# Side-chain replacements in a minibinder against a Fido domain-containing protein

The target is a Fido domain-containing protein from the Terrabacteria group, and the sequence shown may be one domain of it. Its binding site is a mostly helical surface bordered by loops, and the binder is a 66-residue protein with three helices. All structures and binding effects described here are computed rather than measured.

Target sequence: MKRVENSLDTKQVLTVVERYSNALNLLDAYDHQNMKRPDGTKATYVLTYEECRKVIDEMKFSDTSSLFGNEKDDSFKGSIGAVYQCFGGAELYPTLEEKAANLLYFVTKNHSFSDGNKRIAATMFLYFLDKNNALFRDDKKLIDDHTLVALTIMIAQSNPKEKEMMISVIMNCMNLF

Starting binder sequence: MSEPDKVLLEMIALFRRLMRKLQAAPEADKALAEELTKSFVIEFKQIFERNPEVIPLVFKKFFWSD

A model of the two together, with the target as the first chain:
């Protein structure tokens, strides 16, 4: 691969992508050996704020920024909670796909951290899928890295009024229709 | 305008085109929404394929801006 002349900045980007991919692959290998591959439409694992905080703390050791993953308020905990929100006695997001899409949307949009919001959002999305045995289907990633980057850019550039349309796009990219 | 900025703007323009088409599509037409989304993903990946040396700079610019 040919690198751009600003090698320090390029190394930082590639390092994040590499560690992100490597860390999830290692975690997936352990879970893959010990877990069945259930259908990808049911979310049986409930993600907690505390485990997400631990993942973020592990990411923090990989970066030069002391602000990475520092929460500005309670909105990150709120984002995790919102994924499991009920309305009228039923879950607002009843399927794995709806939960994953809304998780990516909330963490990207809410700007809960002083630094690393987009990187954290992508990681939380993949972590959620992995914990629900939905990161892979037929030994291929459910969403490739380029598509995930595209979705993150779209969410960041979107108007809040476009949320339902964005959720639909994310879910379609997961091939869930 | 820098090359990374041009590529990022191309990505944003592609996204905006998708949103306009989805807004114009009938809400009940799930097959059309799927078709438009698949086409978008294909076009988006082509941007990466055409700009392999610029993409790391686009990632840096995007992911390190908060």
């Amino acid at each position: 691969m040919k690198r751009v002349e600003n090698s320090l900045d390029t190394k930082q980007v590639l390092t994040v992508v590499e560690r992100y991919s490597n860390a999830l692959n290692l975690l997936d290998a352990y879970d893959h050996q010990n877990m069945k591959r259930p259908d990808g439409t049911k979310a049986t694992y409930v993600l907690t704020y505390e485990e997400c905080r631990k993942v973020i703390d592990e990411m923090k050791f990989s970066d030069t920024s002391s602000l990475f993953g520092n929460e500005k308020d309670d909105s990150f905990k709120g984002s995790i909670g919102a994924v499991y929100q009920c309305f009228g006695g039923a879950e607002l997001y009843p399927t794995l796909e709806e939960k994953a899409a809304n998780l990516l949307y909330f963490v990207t949009k809410n700007h809960s951290f002083s630094d690393g919001n987009k990187r954290i959002a992508a990681t939380m999305f993949l972590y959620f899928l992995d914990k629900n045995n939905a990161l892979f289907r037929d030994d291929k990633k459910l969403i490739d890295d380029h598509t995930l980057v595209a979705l993150t850019i779209m969410i960041a550039q979107s108007n809040p009024k476009e949320k339902e349309m964005m959720i639909s796009v994310i879910m379609n990219c997961m091939n869930l229709f | 305008m820098s090359e990374p900025d041009k590529v990022l703007l191309e990505m944003i323009a592609l996204f905006r085109r998708l949103m306009r088409k989805l807004q114009a599509a009938p809400e009940a037409d799930k097959a059309l929404a799927e078709e438009l989304t698949k086409s978008f993903v294909i076009e988006f990946k082509q941007i990466f394929e055409r700009n392999p040396e610029v993409i790391p700079l686009v990632f840096k610019k995007f992911f390190w801006s908060d």

Binder helix 1 lies along the target from Ile153 to Val169, helix 2 reaches target Asp144 and Asn172, and helix 3 and the tail sit near target Val13, Lys118 and Arg119. Each variant is made from, and compared with, the best design so far, called the incumbent.

## W64Y

Trp64, in the binder's tail, rests against target Val13, Val16 and Arg119. W64Y leaves the design a roughly equal binder in the prediction, and the incumbent stays. Tyr64 makes no consistent target contact, and binder Leu8 loses its packing against target Ile153. The tryptophan's contacts may therefore contribute little.

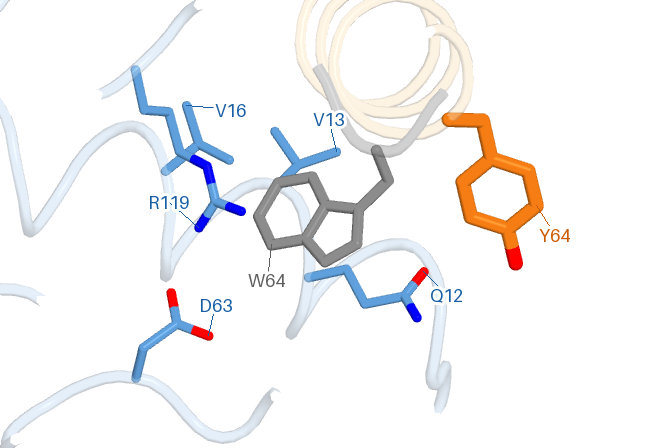
W64Y near target Val13, Val16 and Arg119, with the old side chain in gray, the new one in orange and target residues in blue. The close-ups each come from a single predicted structure, whose polar contacts are dashed; the description keeps to bonds found in a majority of the models.

## E34D

Glu34, on binder helix 2, only grazes target Asn172. Relative to the incumbent, the E34D variant reduces predicted binding and is set aside. Asp34 does gain a hydrogen bond to Asn172, so the contacts do not explain the decline. One possible cost is that aspartate suits a helix less well than glutamate.

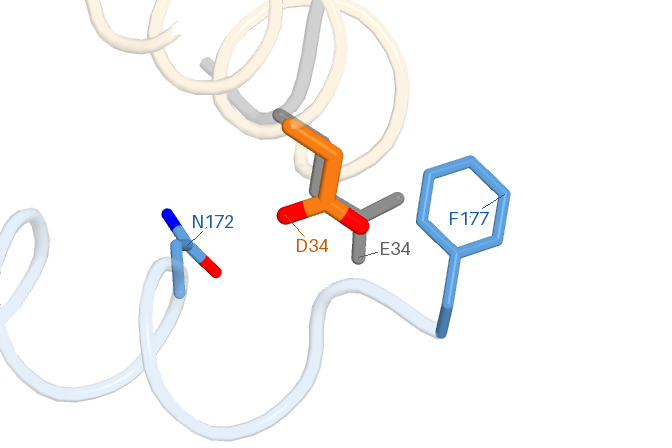
E34D beside target Asn172 and Phe177.

## E34Q/D66N

Binder Glu34 brushes target Asn172, while the binder's terminal Asp66 hydrogen-bonds to the backbone of target Gly116 and lies near the like-charged Asp115. E34Q/D66N is expected to leave binding about as it is, and neither replacement is kept.

Gln34 lightly touches target Asn172, Asn175 and Leu176, and Asn66 hydrogen-bonds to target Asn117 and the Ser114 backbone. Any relief of charge repulsion seems small or offset by other changes.

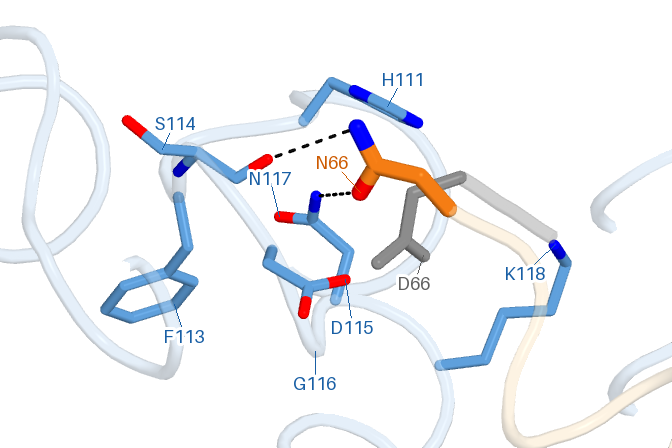
D66N beside the target segment from His111 to Lys118.

## A33N/W64K

Ala33, on binder helix 2, just reaches target Asn172, and binder Trp64 covers target Val13, Val16 and Arg119. A33N/W64K leaves the design a weaker predicted binder, so the incumbent stands.

The variant cannot be placed reliably on the target. Lysine might be repelled by Arg119, or asparagine might unsettle the helix, but the two effects cannot be separated.

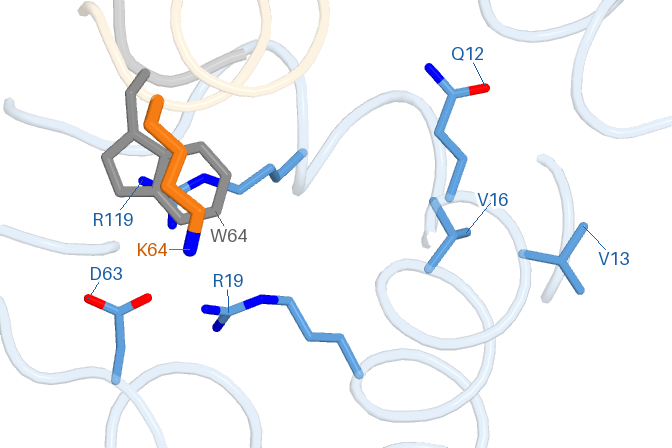
W64K with target Val13, Val16, Arg19 and Arg119.

## T37L

Thr37, on binder helix 2, sits against target Asn172. What T37L does to predicted binding is reduce it greatly, and the replacement is dropped. No dependable bound arrangement emerges. Leucine is longer and lacks a hydroxyl, so it may crowd a spot better suited to a small, partly polar side chain.

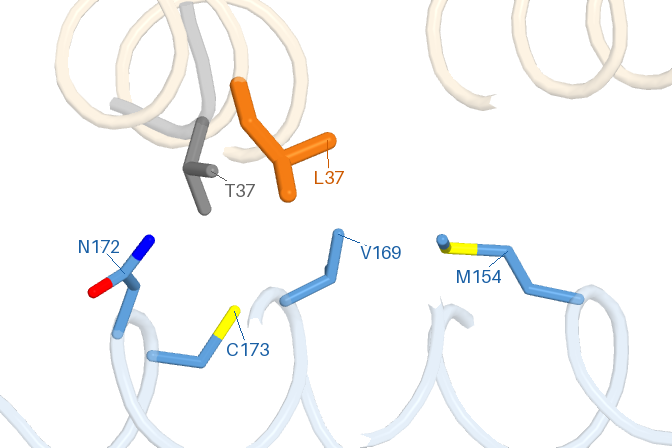
T37L laid onto the incumbent's pose, near target Met154, Val169, Asn172 and Cys173.

## Q23F/K45Y

Gln23, on binder helix 1, contacts target Met165, and Lys45, on helix 2, forms a salt bridge with target Asp144. Q23F/K45Y is expected to weaken binding and is not carried forward.

Phe23 still meets Met165, and Tyr45 hydrogen-bonds to target Asp144 and Thr147. Binder Val41 and Phe59 gain contacts with target Leu176 and His146, respectively. These contacts do not account for the loss, though either bulky ring could be a poor fit.

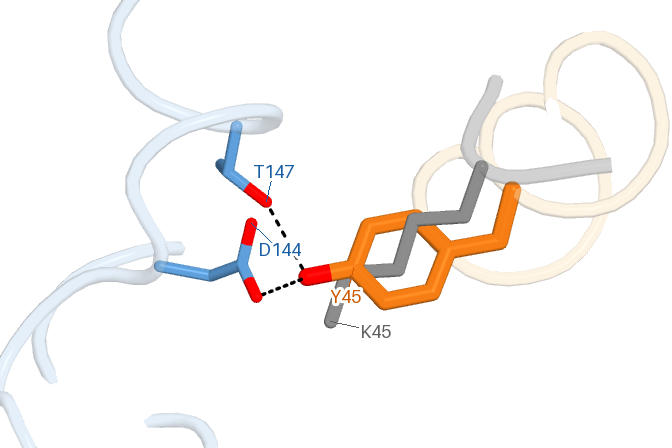
K45Y facing target Asp144 and Thr147.

## E53W/F63E

Glu53, in a binder loop, has no lasting target contact, whereas Phe63, on helix 3, nestles against target Lys118, Arg119 and Val149. E53W/F63E leaves the design a far weaker binder by prediction, and both replacements are discarded.

The modelled complex is too uncertain to show new contacts. Although Lys118 and Arg119 are positive, their long carbon chains offer a nonpolar surface that probably suits a ring better than a carboxylate. Trp53 may also share responsibility.

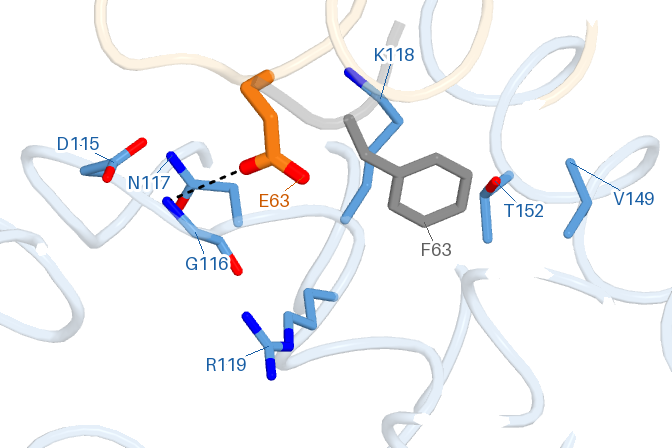
F63E among target Asp115, Lys118, Arg119, Val149 and Thr152.

## F40D/F48V

On binder helix 2, Phe40 leans on target Met154, and Phe48 on target His146 and Val149. Relative to the incumbent, F40D/F48V sharply reduces computed binding, and the pair is rejected.

The variant has no trustworthy position on the target. Aspartate brings a charge to a nonpolar contact, while valine has less reach than phenylalanine. Either could disrupt the interface or the binder's own fold.

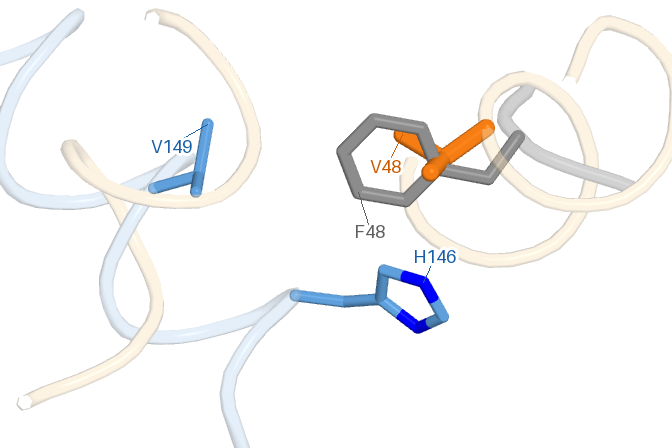
F48V laid onto the incumbent's pose, beside target His146 and Val149.

## F62Y

Phe62, on binder helix 3, touches target Lys118, Thr152, Ile153 and Ala156, and its backbone hydrogen-bonds to Lys118. F62Y is expected to improve binding, and this variant becomes the incumbent.

Tyr62 keeps the backbone bond but packs only against Ile153. Elsewhere, binder Met11, Val41 and Phe59 gain contacts with target Met154, Leu176 and His146, respectively. Binder Leu8 and Phe40 lose packing, and binder Arg16 loses its hydrogen bond to target Gln157. The benefit may come from a resettling of the interface, since the added hydroxyl has no evident partner.

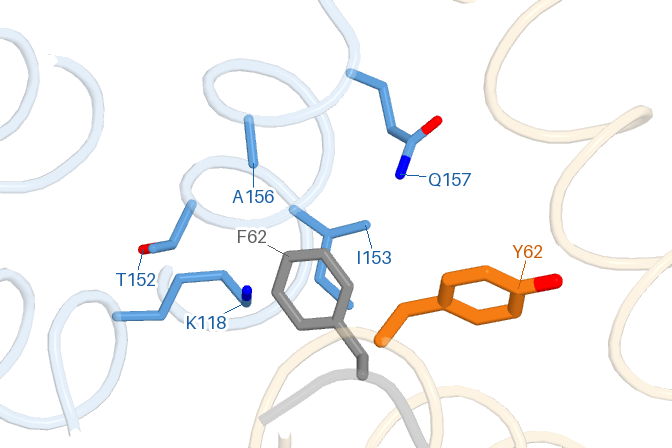
F62Y near target Lys118, Thr152, Ile153, Ala156 and Gln157.

## W64Y with Tyr62 in place

Binder Trp64 still lies against target Val13, Val16 and Arg119, now with a backbone hydrogen bond to Arg119 as well. W64Y again leaves the design about as good a predicted binder, so tryptophan stays.

Tyr64 contacts Val13 and Arg119 this time, while binder Pro56 loses touch with target Thr10. Similar outcomes in both backgrounds suggest that this position does not need so large a ring.

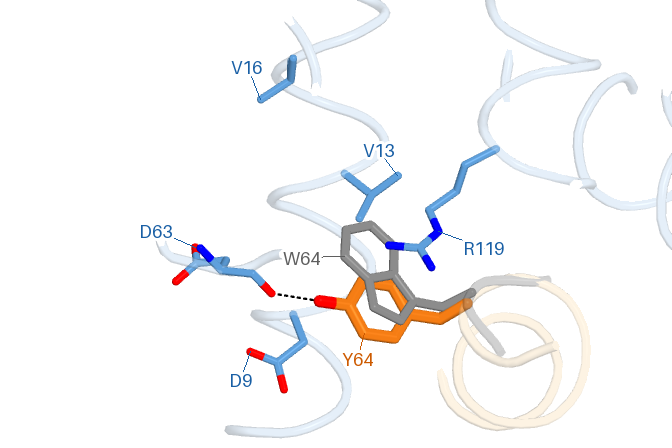
W64Y beside target Asp9, Val13, Val16 and Arg119.

## L22Y

Leu22, on binder helix 1, presses against target Met165. The effect of L22Y on predicted binding is a large reduction, and leucine is retained. The variant's placement is unreliable, but a plausible reading is that the long, rigid tyrosine cannot fit where leucine does.

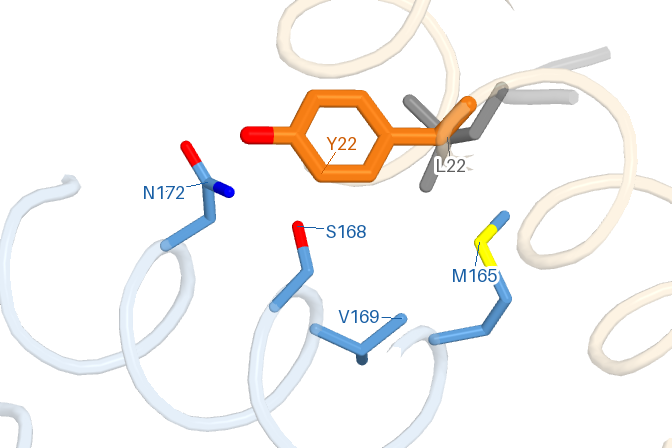
L22Y laid onto the incumbent's pose, near target Met165, Ser168, Val169 and Asn172.

## L8Y

In the incumbent, Leu8 on binder helix 1 only skims target Ile153, Met154 and Gln157. L8Y is expected to improve binding greatly, and it joins F62Y in the new incumbent.

Tyr8 itself makes only glancing contact with Ile153 and Gln157. Binder Phe15 gains packing against target Ser158. In the binder's tail, Asp66 trades some contacts for hydrogen bonds from its backbone to target Asp115 and Asn117, and Ser65 loses its backbone bond to target Lys118. The local contacts do not explain so large a gain, which may be indirect.

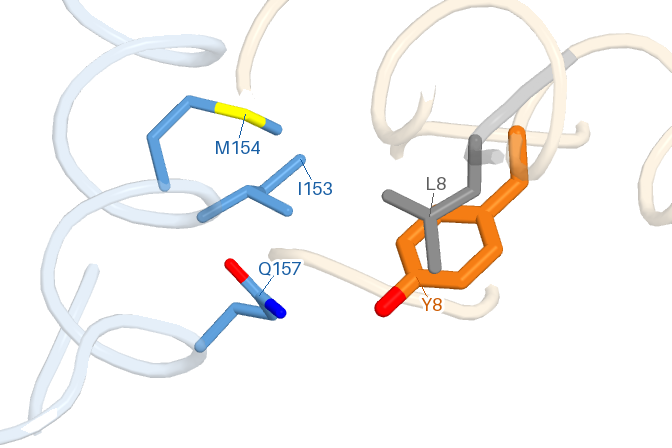
L8Y beside target Ile153, Met154 and Gln157.

## F59Y/D66G

Phe59, on binder helix 3, meets target His146 and Val149. Binder Asp66 hydrogen-bonds to target His111 and the stretch from Asp115 to Lys118, and forms a salt bridge with Lys118. F59Y/D66G leaves the design a comparable binder in the prediction, and the incumbent is unchanged.

Tyr59 adds contact with target Leu14 and a hydrogen bond to His146. Gly66 keeps backbone bonds but loses both the salt bridge and the like-charge contact with Asp115. Target Met154 gains contact with binder Phe40 and loses it with Ile12. These changes may cancel, or each may be minor.

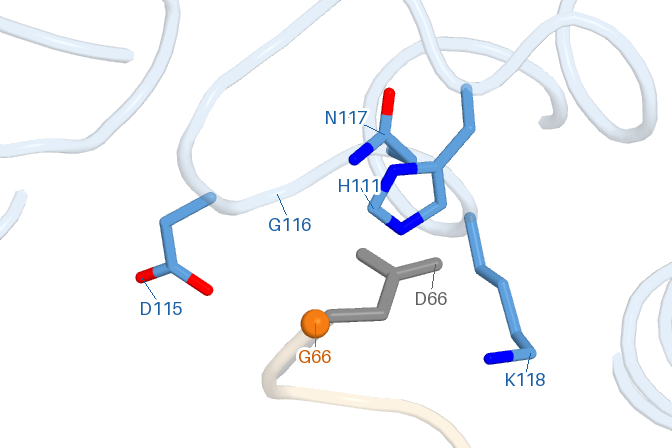
D66G with target His111, Asp115, Gly116, Asn117 and Lys118.

## E34F/K45H

On binder helix 2, Glu34 scarcely reaches target Asn172, and Lys45 pairs with the negative charge of target Asp144. Relative to the incumbent, E34F/K45H improves predicted binding, and both replacements are carried forward.

Phe34 spreads across target Asn172, Asn175 and Leu176. His45 hydrogen-bonds to target Asp144 and Thr147, and binder Val41 also gains contact with Thr147. Tyr45 had the same hydrogen-bond partners in a variant predicted to be weaker, so those bonds alone do not ensure a gain. The packing of Phe34 is a plausible contributor, but neither replacement is tested alone.

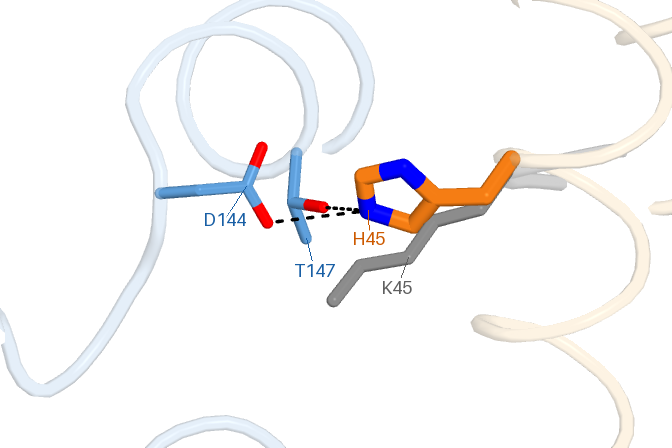
K45H facing target Asp144 and Thr147.

## W64T

Binder Trp64 contacts target Val13, Val16 and Arg119, with its backbone bonded to Arg119. W64T is expected to leave binding essentially unchanged, and it is not adopted.

Thr64 keeps both interactions with Arg119 but gives up the valines. Binder Ser65 regains its backbone bond to target Lys118, while binder Asp66 loses backbone bonds. An aromatic ring at position 64 thus appears dispensable.

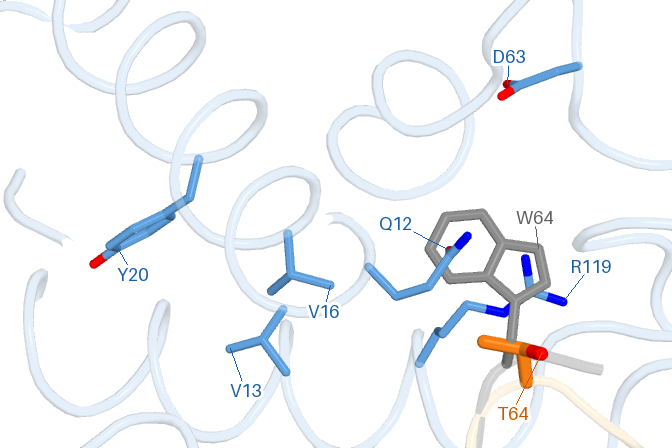
W64T near target Val13, Val16, Tyr20 and Arg119.

## L8Y/E34F/K45H/F62Y

The best design overall carries L8Y/E34F/K45H/F62Y. It is predicted to bind far better than the starting binder, and its interface is modelled with confidence.

Final binder sequence: MSEPDKVYLEMIALFRRLMRKLQAAPEADKALAFELTKSFVIEFHQIFERNPEVIPLVFKKYFWSD

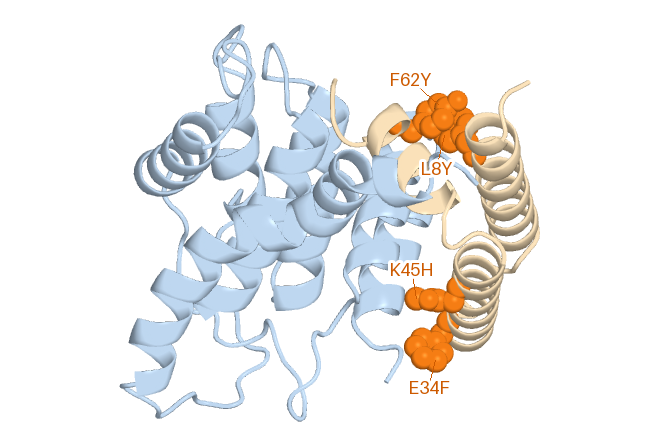
The whole final complex, with the target in pale blue, the binder in pale orange and side chains that differ from the start as orange spheres.

## What this target wants from a binder

The predictions favor a broad nonpolar face. On binder helix 1, Met11, Ile12, Phe15, Leu18, Met19 and Leu22 cover target Met154, Met165, Met166 and Val169. Binder Phe44, Phe48, Phe59 and Phe63 line the target helix from His146 to Met154, with Phe63 also reaching target Lys118 and Arg119. Polar contacts border this face, including a salt bridge from binder Arg16 to target Glu162. Many of these roles rest on modelled contacts alone.

The clearest predicted preferences are for tyrosine at binder positions 8 and 62, while Phe34 and His45 are favored as a pair. The binder's tail looks more permissive, accepting tyrosine or threonine at 64 and, within double replacements, asparagine or glycine at 66.

The predictions favor keeping binder Leu22 and Thr37 over the bulkier residues tried there, and avoiding aspartate at 34. With less certainty, because the replacements come in pairs, they also argue against acidic residues at 40 or 63, a smaller side chain at 48, and the combinations A33N/W64K and Q23F/K45Y.